Nanobody mutations against SdhE

The target is FAD assembly factor SdhE from Hyphomicrobiales: MNMRDCNVTTPADRDSTPADESRRRKLGFRCWHRGTREMDLLLGRFADANLAAMSDAEVAELERLVEAPDPELFGWIAGTRPVPANYDTPMLAAIRDFHRRHPVSGAI

The starting nanobody, numbered sequentially like the target, is: QVQLQESGGGLVQAGGSLRLSCAASGNILSINDVGWYRQAPGKEREFVAAIYRDGGIEYADSVKGRFTISRDNAKNTVYLQMNSLKPEDTAVYYCASGRDGYWGQGTQVTVSS

Co-folded model of the target and the binder:
Amino acid sequence: MNMRDCNVTTPADRDSTPADESRRRKLGFRCWHRGTREMDLLLGRFADANLAAMSDAEVAELERLVEAPDPELFGWIAGTRPVPANYDTPMLAAIRDFHRRHPVSGAI
Amino acid sequence: QVQLQESGGGLVQAGGSLRLSCAASGNILSINDVGWYRQAPGKEREFVAAIYRDGGIEYADSVKGRFTISRDNAKNTVYLQMNSLKPEDTAVYYCASGRDGYWGQGTQVTVSS
């Protein structure tokens, strides 16, 4: 595995901060721990596949989405509830696409 | 599959204290992020506190200053010390660790006024 060299410090190698890494770890943890198996797998797997590559704006949008109540959020993702305009975003679309490509029920 | 076991719940008067424990077989809790969640009747499960593998700690605003999360690596156990308990803290408390939603069975905490 090619990793960032954590024992080498130069100005360029310090652009990410412990706070930024902590923020993403917290978000991933929250995505994995929704309280039902379906939502855990849906959001947790999405976060595992995508969170490290997200921009700060994308992280902020995911943080906002995961604060929504899960029955609403699941309905938006599954297409059983209309999406409010303020949540109709590229991030929600990406989660829907991920769910369609990696359905939770049946074949995990 | 890891089995998580919560313990330490019970009935306590407002202002009292309880310490919850989350234990697992092996060292899974010493190498993973671990969190506590709670669920009151008729409400959604809500975040309470987490301790992360890098040592970072997070609390929900409603419990900051009253609850303390800690980890004992030798016992592969995570604790939630709950002080100054309020009736609003009444809930089933669950611990969670790792991926694929490792959840405990829950322990009931009831705070009477």

All structures and outcomes here come from comparing computed predictions, not from measurement.

Design 1. The binder's Gly101, in CDR3, grazes target Trp32 and Asp40. Suppose someone swapped in G101D. Would that be an upgrade for predicted binding? Prediction: No, a downgrade from the starting design, which remains the running best. No reliable pose emerges, but the site may need glycine's compactness or flexibility.

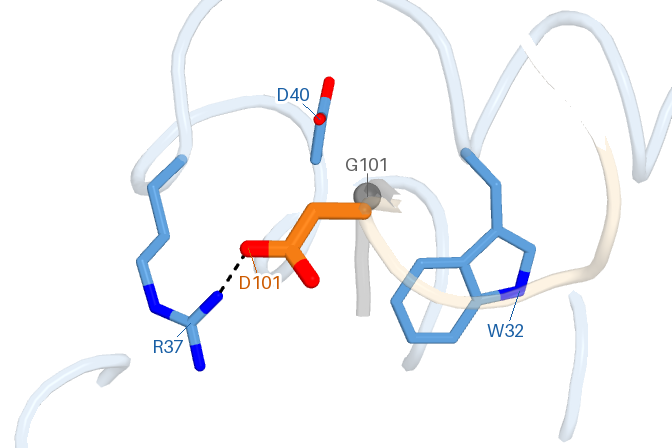
G101D near target Trp32, Arg37 and Asp40, with the old side chain gray, the new one orange and target residues blue. Each close-up shows one of several predicted models, with close polar atoms joined by dashes; only those that persist from model to model count as bonds in the text.

Design 2. The binder's Asp33, in CDR1, rests against Arg25 and Phe29 on a target helix. What does D33Y do to predicted affinity? Prediction: Lowers it sharply. The binder cannot be placed confidently. A short acidic side chain probably suits the space beside positive Arg25 better than a neutral ring.

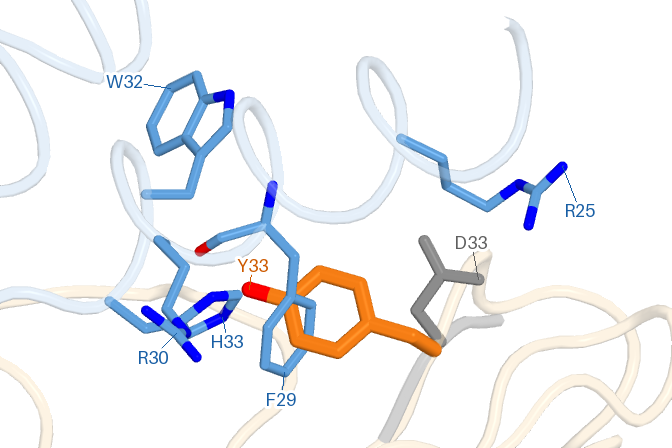
D33Y overlaid on the earlier pose, near target Arg25, Phe29 and His33.

Design 3. The binder's Gly98, in CDR3, makes a backbone hydrogen bond to His33 in a target loop. By your best estimate, does G98V strengthen, weaken or preserve binding? Prediction: Weakens it greatly, by this estimate, leaving no dependable pose. A side chain here may crowd the close backbone approach.

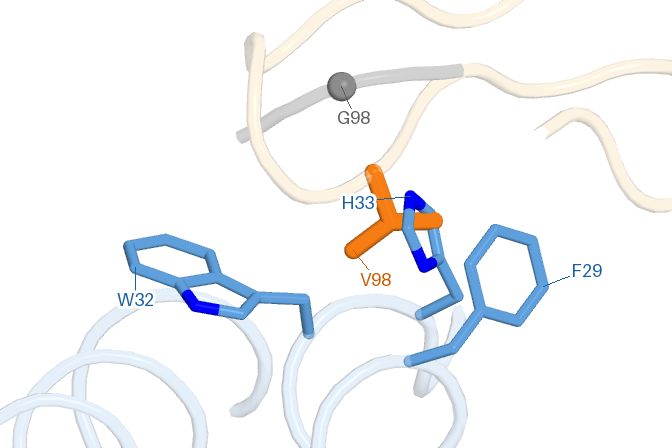
G98V overlaid on the earlier pose, near target Phe29, Trp32 and His33.

Design 4. In CDR3, the binder's Asp100 brushes target Trp32, Arg37 and Leu41, while Gly101 grazes Trp32 and Asp40. Would D100R with G101K be predicted to mature affinity? Prediction: No, the pair erodes it severely, and the pose is uncertain. Two long, positive side chains may fit poorly near Arg37, though their effects cannot be separated.

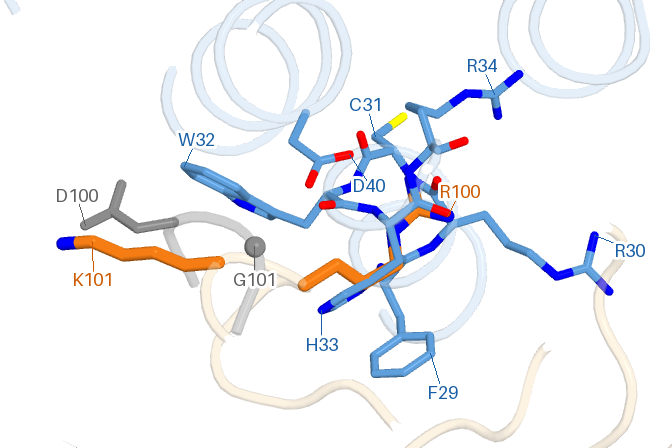
D100R and G101K overlaid on the earlier pose, near target Trp32, His33 and Asp40.

Design 5. The binder's Arg99, in CDR3, lies against target Trp32 and forms a salt bridge with Asp48, while Asp100 lightly contacts Trp32, Arg37 and Leu41. Suppose someone swapped in R99S and D100G. Would that upgrade predicted binding? Prediction: Yes, an upgrade, and this becomes the running best. Ser99 still lies against Trp32 but has no salt bridge, and Gly100 only skims Trp32. Smaller residues may let the loop settle more easily, but this design alone cannot credit either mutation.

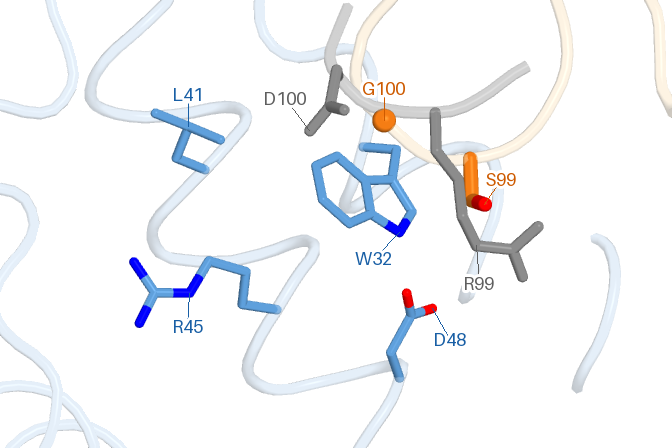
R99S and D100G near target Trp32, Leu41, Arg45 and Asp48.

Design 6. The binder's Gly101 now sits at the edge of target Trp32, His33 and Asp40. What does G101Q do to predicted affinity? Prediction: Lowers it, although Gln101 packs against target Arg37, Asp40 and Leu41. Since neutral glutamine and acidic aspartate both lose ground, the cost probably lies in giving up glycine.

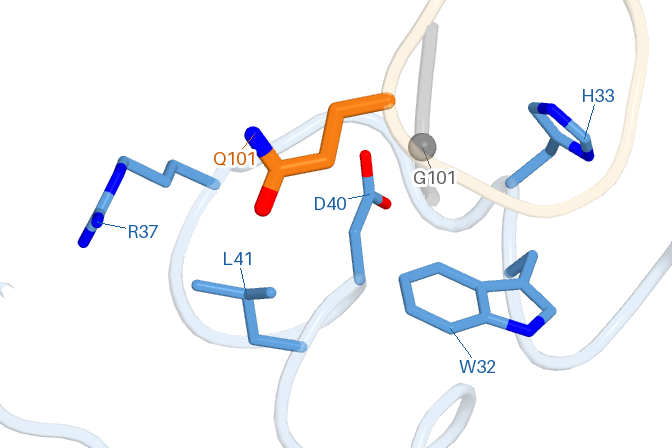
G101Q near target Trp32, His33, Arg37, Asp40 and Leu41.

Design 7. The binder's Asp54, in CDR2, forms a salt bridge with target Arg25. Would you estimate that D54N strengthens, weakens or preserves binding? Prediction: Weakens it, by this estimate. Asn54 makes only glancing contact with target Ser22 and Arg25, and the binder's Asp33 pairs with Arg25 instead. Asparagine is about the same size, so the missing charge is the likely cause.

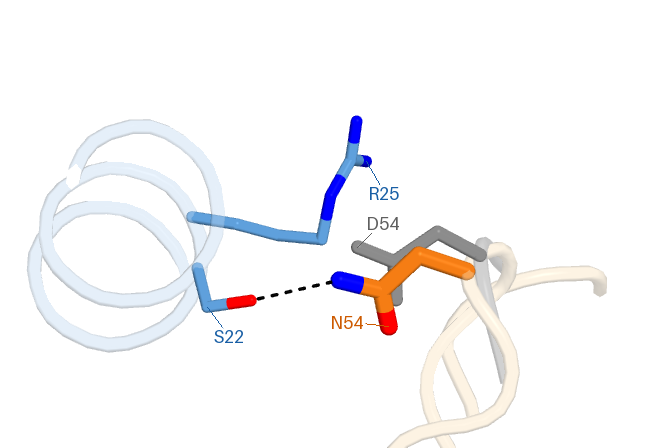
D54N near target Ser22 and Arg25.

Design 8. The binder's Asp33 rests on target Arg25 and Phe29, and its Tyr52, in CDR2, covers Arg25, Lys26 and Phe29. Would D33N with Y52N count as affinity-maturing in the prediction? Prediction: No, the pair badly erodes affinity, with no trustworthy pose. A negative charge and an aromatic surface vanish together from this basic helix, and either loss could be responsible.

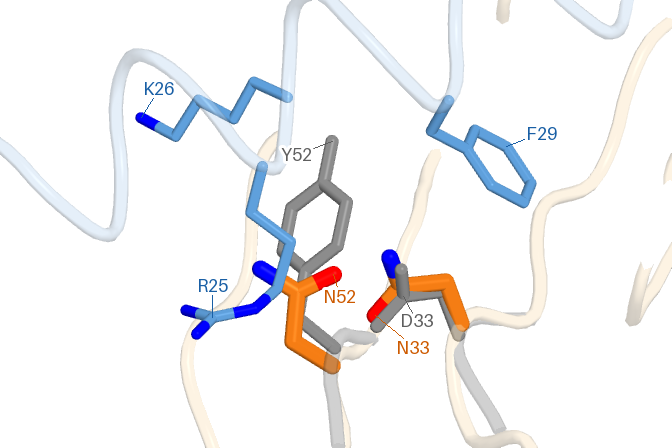
D33N and Y52N overlaid on the earlier pose, near target Arg25, Lys26 and Phe29.

Design 9. The binder's Arg53, in CDR2, sits close to the similarly charged target Arg25. Suppose someone swapped in R53I. Would predicted binding get an upgrade? Prediction: Yes, and R53I joins R99S and D100G in the running best. Ile53 packs against Arg25, which also gains a salt bridge with the binder's Asp33. Relief of charge repulsion is the likely reason.

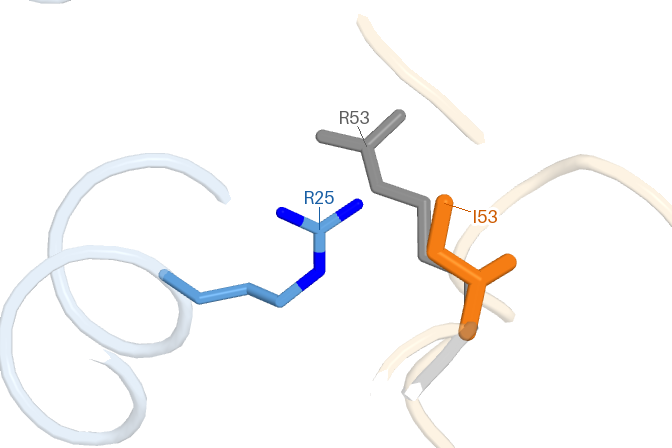
R53I beside target Arg25.

Design 10. The binder's Gly35, in CDR1, just reaches target Phe29. What does G35V do to predicted affinity? Prediction: Lowers it steeply, and no convincing pose is found. The neighboring binder residues Asp33 and Tyr37 both contact Phe29, so glycine may leave room that the ring needs.

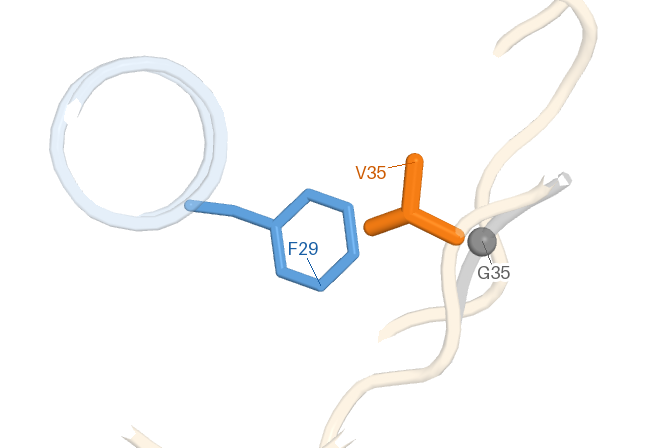
G35V overlaid on the earlier pose, beside target Phe29.

Design 11. The binder's Asp33 now combines packing against target Arg25 and Phe29 with a salt bridge to Arg25. What is your best estimate for D33M: stronger, weaker or unchanged binding? Prediction: Far weaker, by this estimate, with the pose unresolved. Like tyrosine, methionine is larger and uncharged, which again suggests a preference for a short acid.

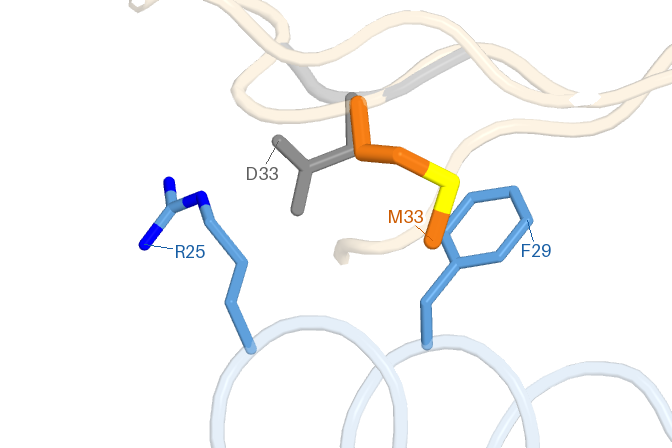
D33M overlaid on the earlier pose, near target Arg25 and Phe29.

Design 12. The binder's Gly100 only skims target Trp32. Would G100D, which restores the starting residue, be predicted to mature affinity? Prediction: Yes, it matures affinity and gives the new running best. Asp100 makes a backbone hydrogen bond to target Arg37, despite lying near negative Asp48. The binder's Ser99 trades packing on Trp32 for a backbone hydrogen bond to it. These bonds may seat CDR3 more firmly, and the result suggests that R99S drove the gain in design 5.

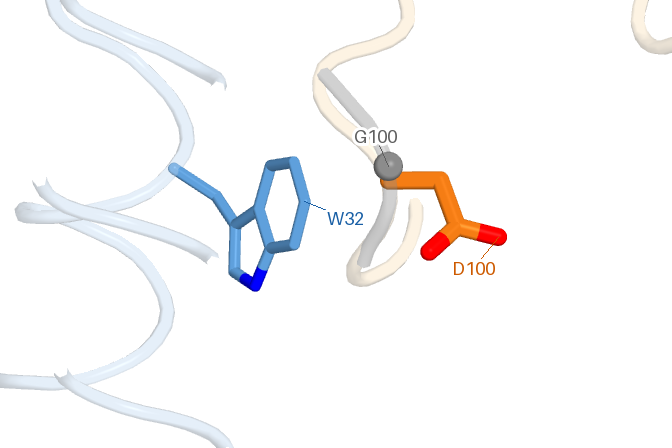
G100D near target Trp32.

Design 13. In the running best, the binder's Ile53 only brushes target Arg25, and Gly98 grazes Phe29 and His33. Suppose someone swapped in I53F and G98D. Would that be a predicted upgrade? Prediction: No, a large downgrade. Phe53 stays marginal to Arg25, and Asp98 makes a backbone hydrogen bond to His33, so the contacts do not explain the drop. Design 3 casts suspicion on losing Gly98, but I53F may contribute.

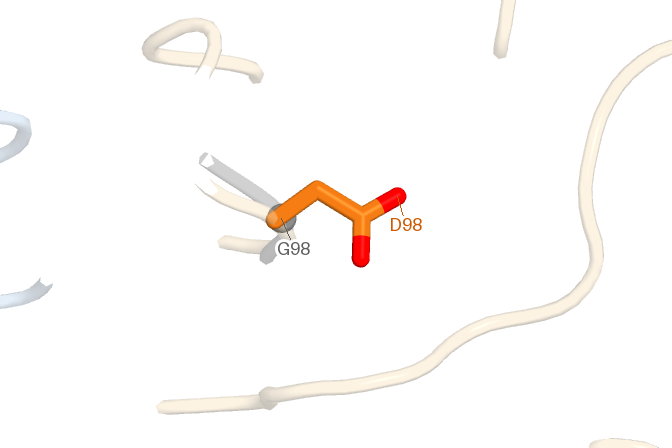
A close-up of G98D, with no target residue near enough to be drawn.

Design 14. The binder's Gly35 remains in slight contact with target Phe29. What does G35E do to predicted affinity? Prediction: Lowers it drastically, with no credible pose. Glutamate differs chemically from valine yet also fares badly, which points to a lack of space.

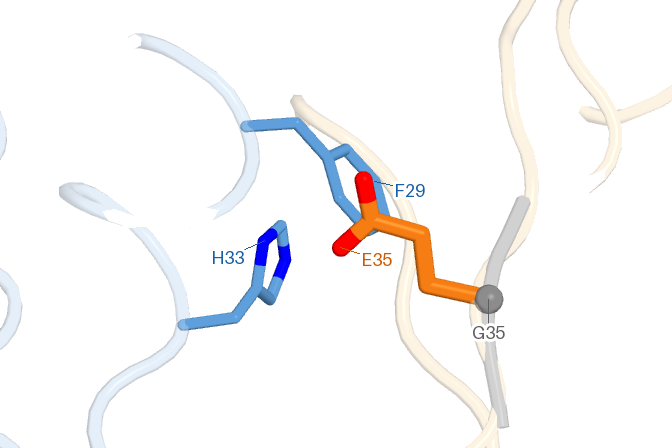
G35E overlaid on the earlier pose, near target Phe29 and His33.

Design 15. The binder's Gly35 borders target Phe29, and Gly101 lightly contacts Trp32, His33, Arg37 and Asp40. Would you expect G35D with G101E to strengthen, weaken or preserve binding? Prediction: Weaken it greatly, by this estimate, leaving the binder's placement uncertain. Replacing either glycine alone has already been costly, so both mutations may contribute.

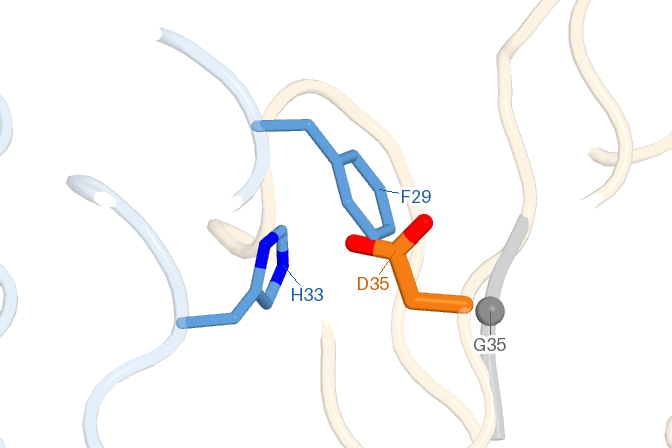
G35D overlaid on the earlier pose, near target Phe29 and His33.

Design 16. The binder's Tyr52 lies across target Arg25, Lys26 and Phe29, while Asp100 has a backbone hydrogen bond to Arg37 and sits near Asp48. Would Y52L with D100N be a predicted affinity-maturing change? Prediction: No, it erodes affinity heavily. Leu52 keeps Arg25 and Lys26 but loses Phe29, and the binder's Glu58 gains packing against Lys26. Asn100 keeps the hydrogen bond and removes the like-charge pairing with Asp48. Lost aromatic packing is a plausible cause, though neither mutation is tested alone.

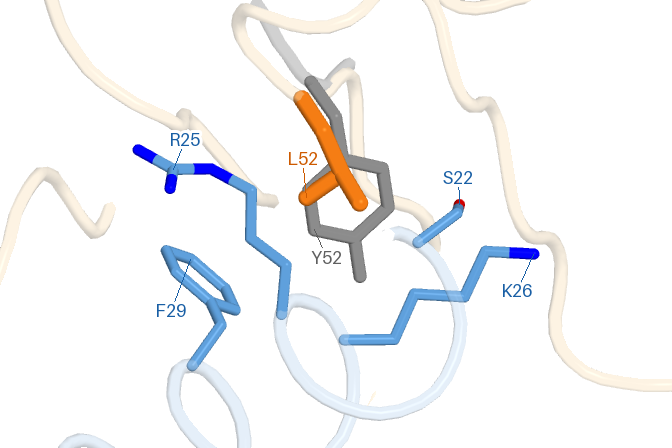
Y52L near target Ser22, Arg25, Lys26 and Phe29.

The overall best is design 12, which differs from the start only by R53I and R99S. It is predicted to bind far better, with moderate confidence in the modelled interface.

Its sequence is: QVQLQESGGGLVQAGGSLRLSCAASGNILSINDVGWYRQAPGKEREFVAAIYIDGGIEYADSVKGRFTISRDNAKNTVYLQMNSLKPEDTAVYYCASGSDGYWGQGTQVTVSS

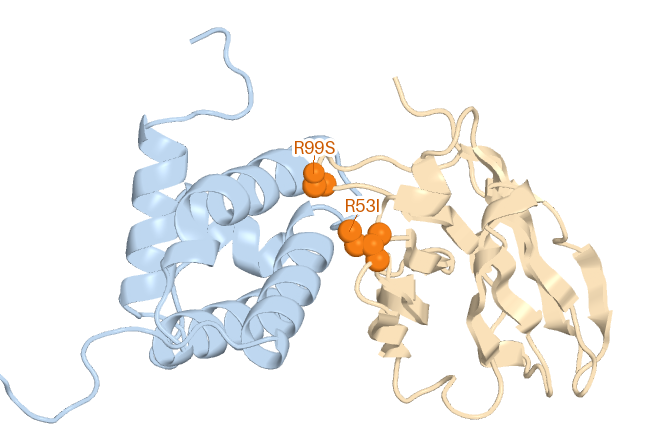
The whole final complex, with the target pale blue, the binder pale orange and side chains that differ from the start as orange spheres.

Against the target helix bearing Arg25, Lys26, Phe29 and Arg30, the predictions favor acids and aromatic rings. The binder's Asp33 pairs with Arg25, and Tyr52 covers Arg25, Lys26 and Phe29. Position 53 does better with neutral isoleucine than arginine, and position 54 with aspartate than asparagine. The binder's Glu58 and Phe47 meet Arg30, while Tyr37 meets Phe29 and His33, though these three are never varied.

Around target Trp32, His33 and Arg37, the predictions favor a CDR3 that makes backbone hydrogen bonds, through Ser97, Ser99, Asp100 and Tyr102, with small serine at 99 and aspartate at 100. The binder's unvaried Trp103 packs against target His33 and Gly35 and hydrogen-bonds to Asp40. The predictions argue against positive charge beside target Arg25, against losing the binder's Asp33 or Tyr52, and against adding side chains at its glycines 35, 98 and 101.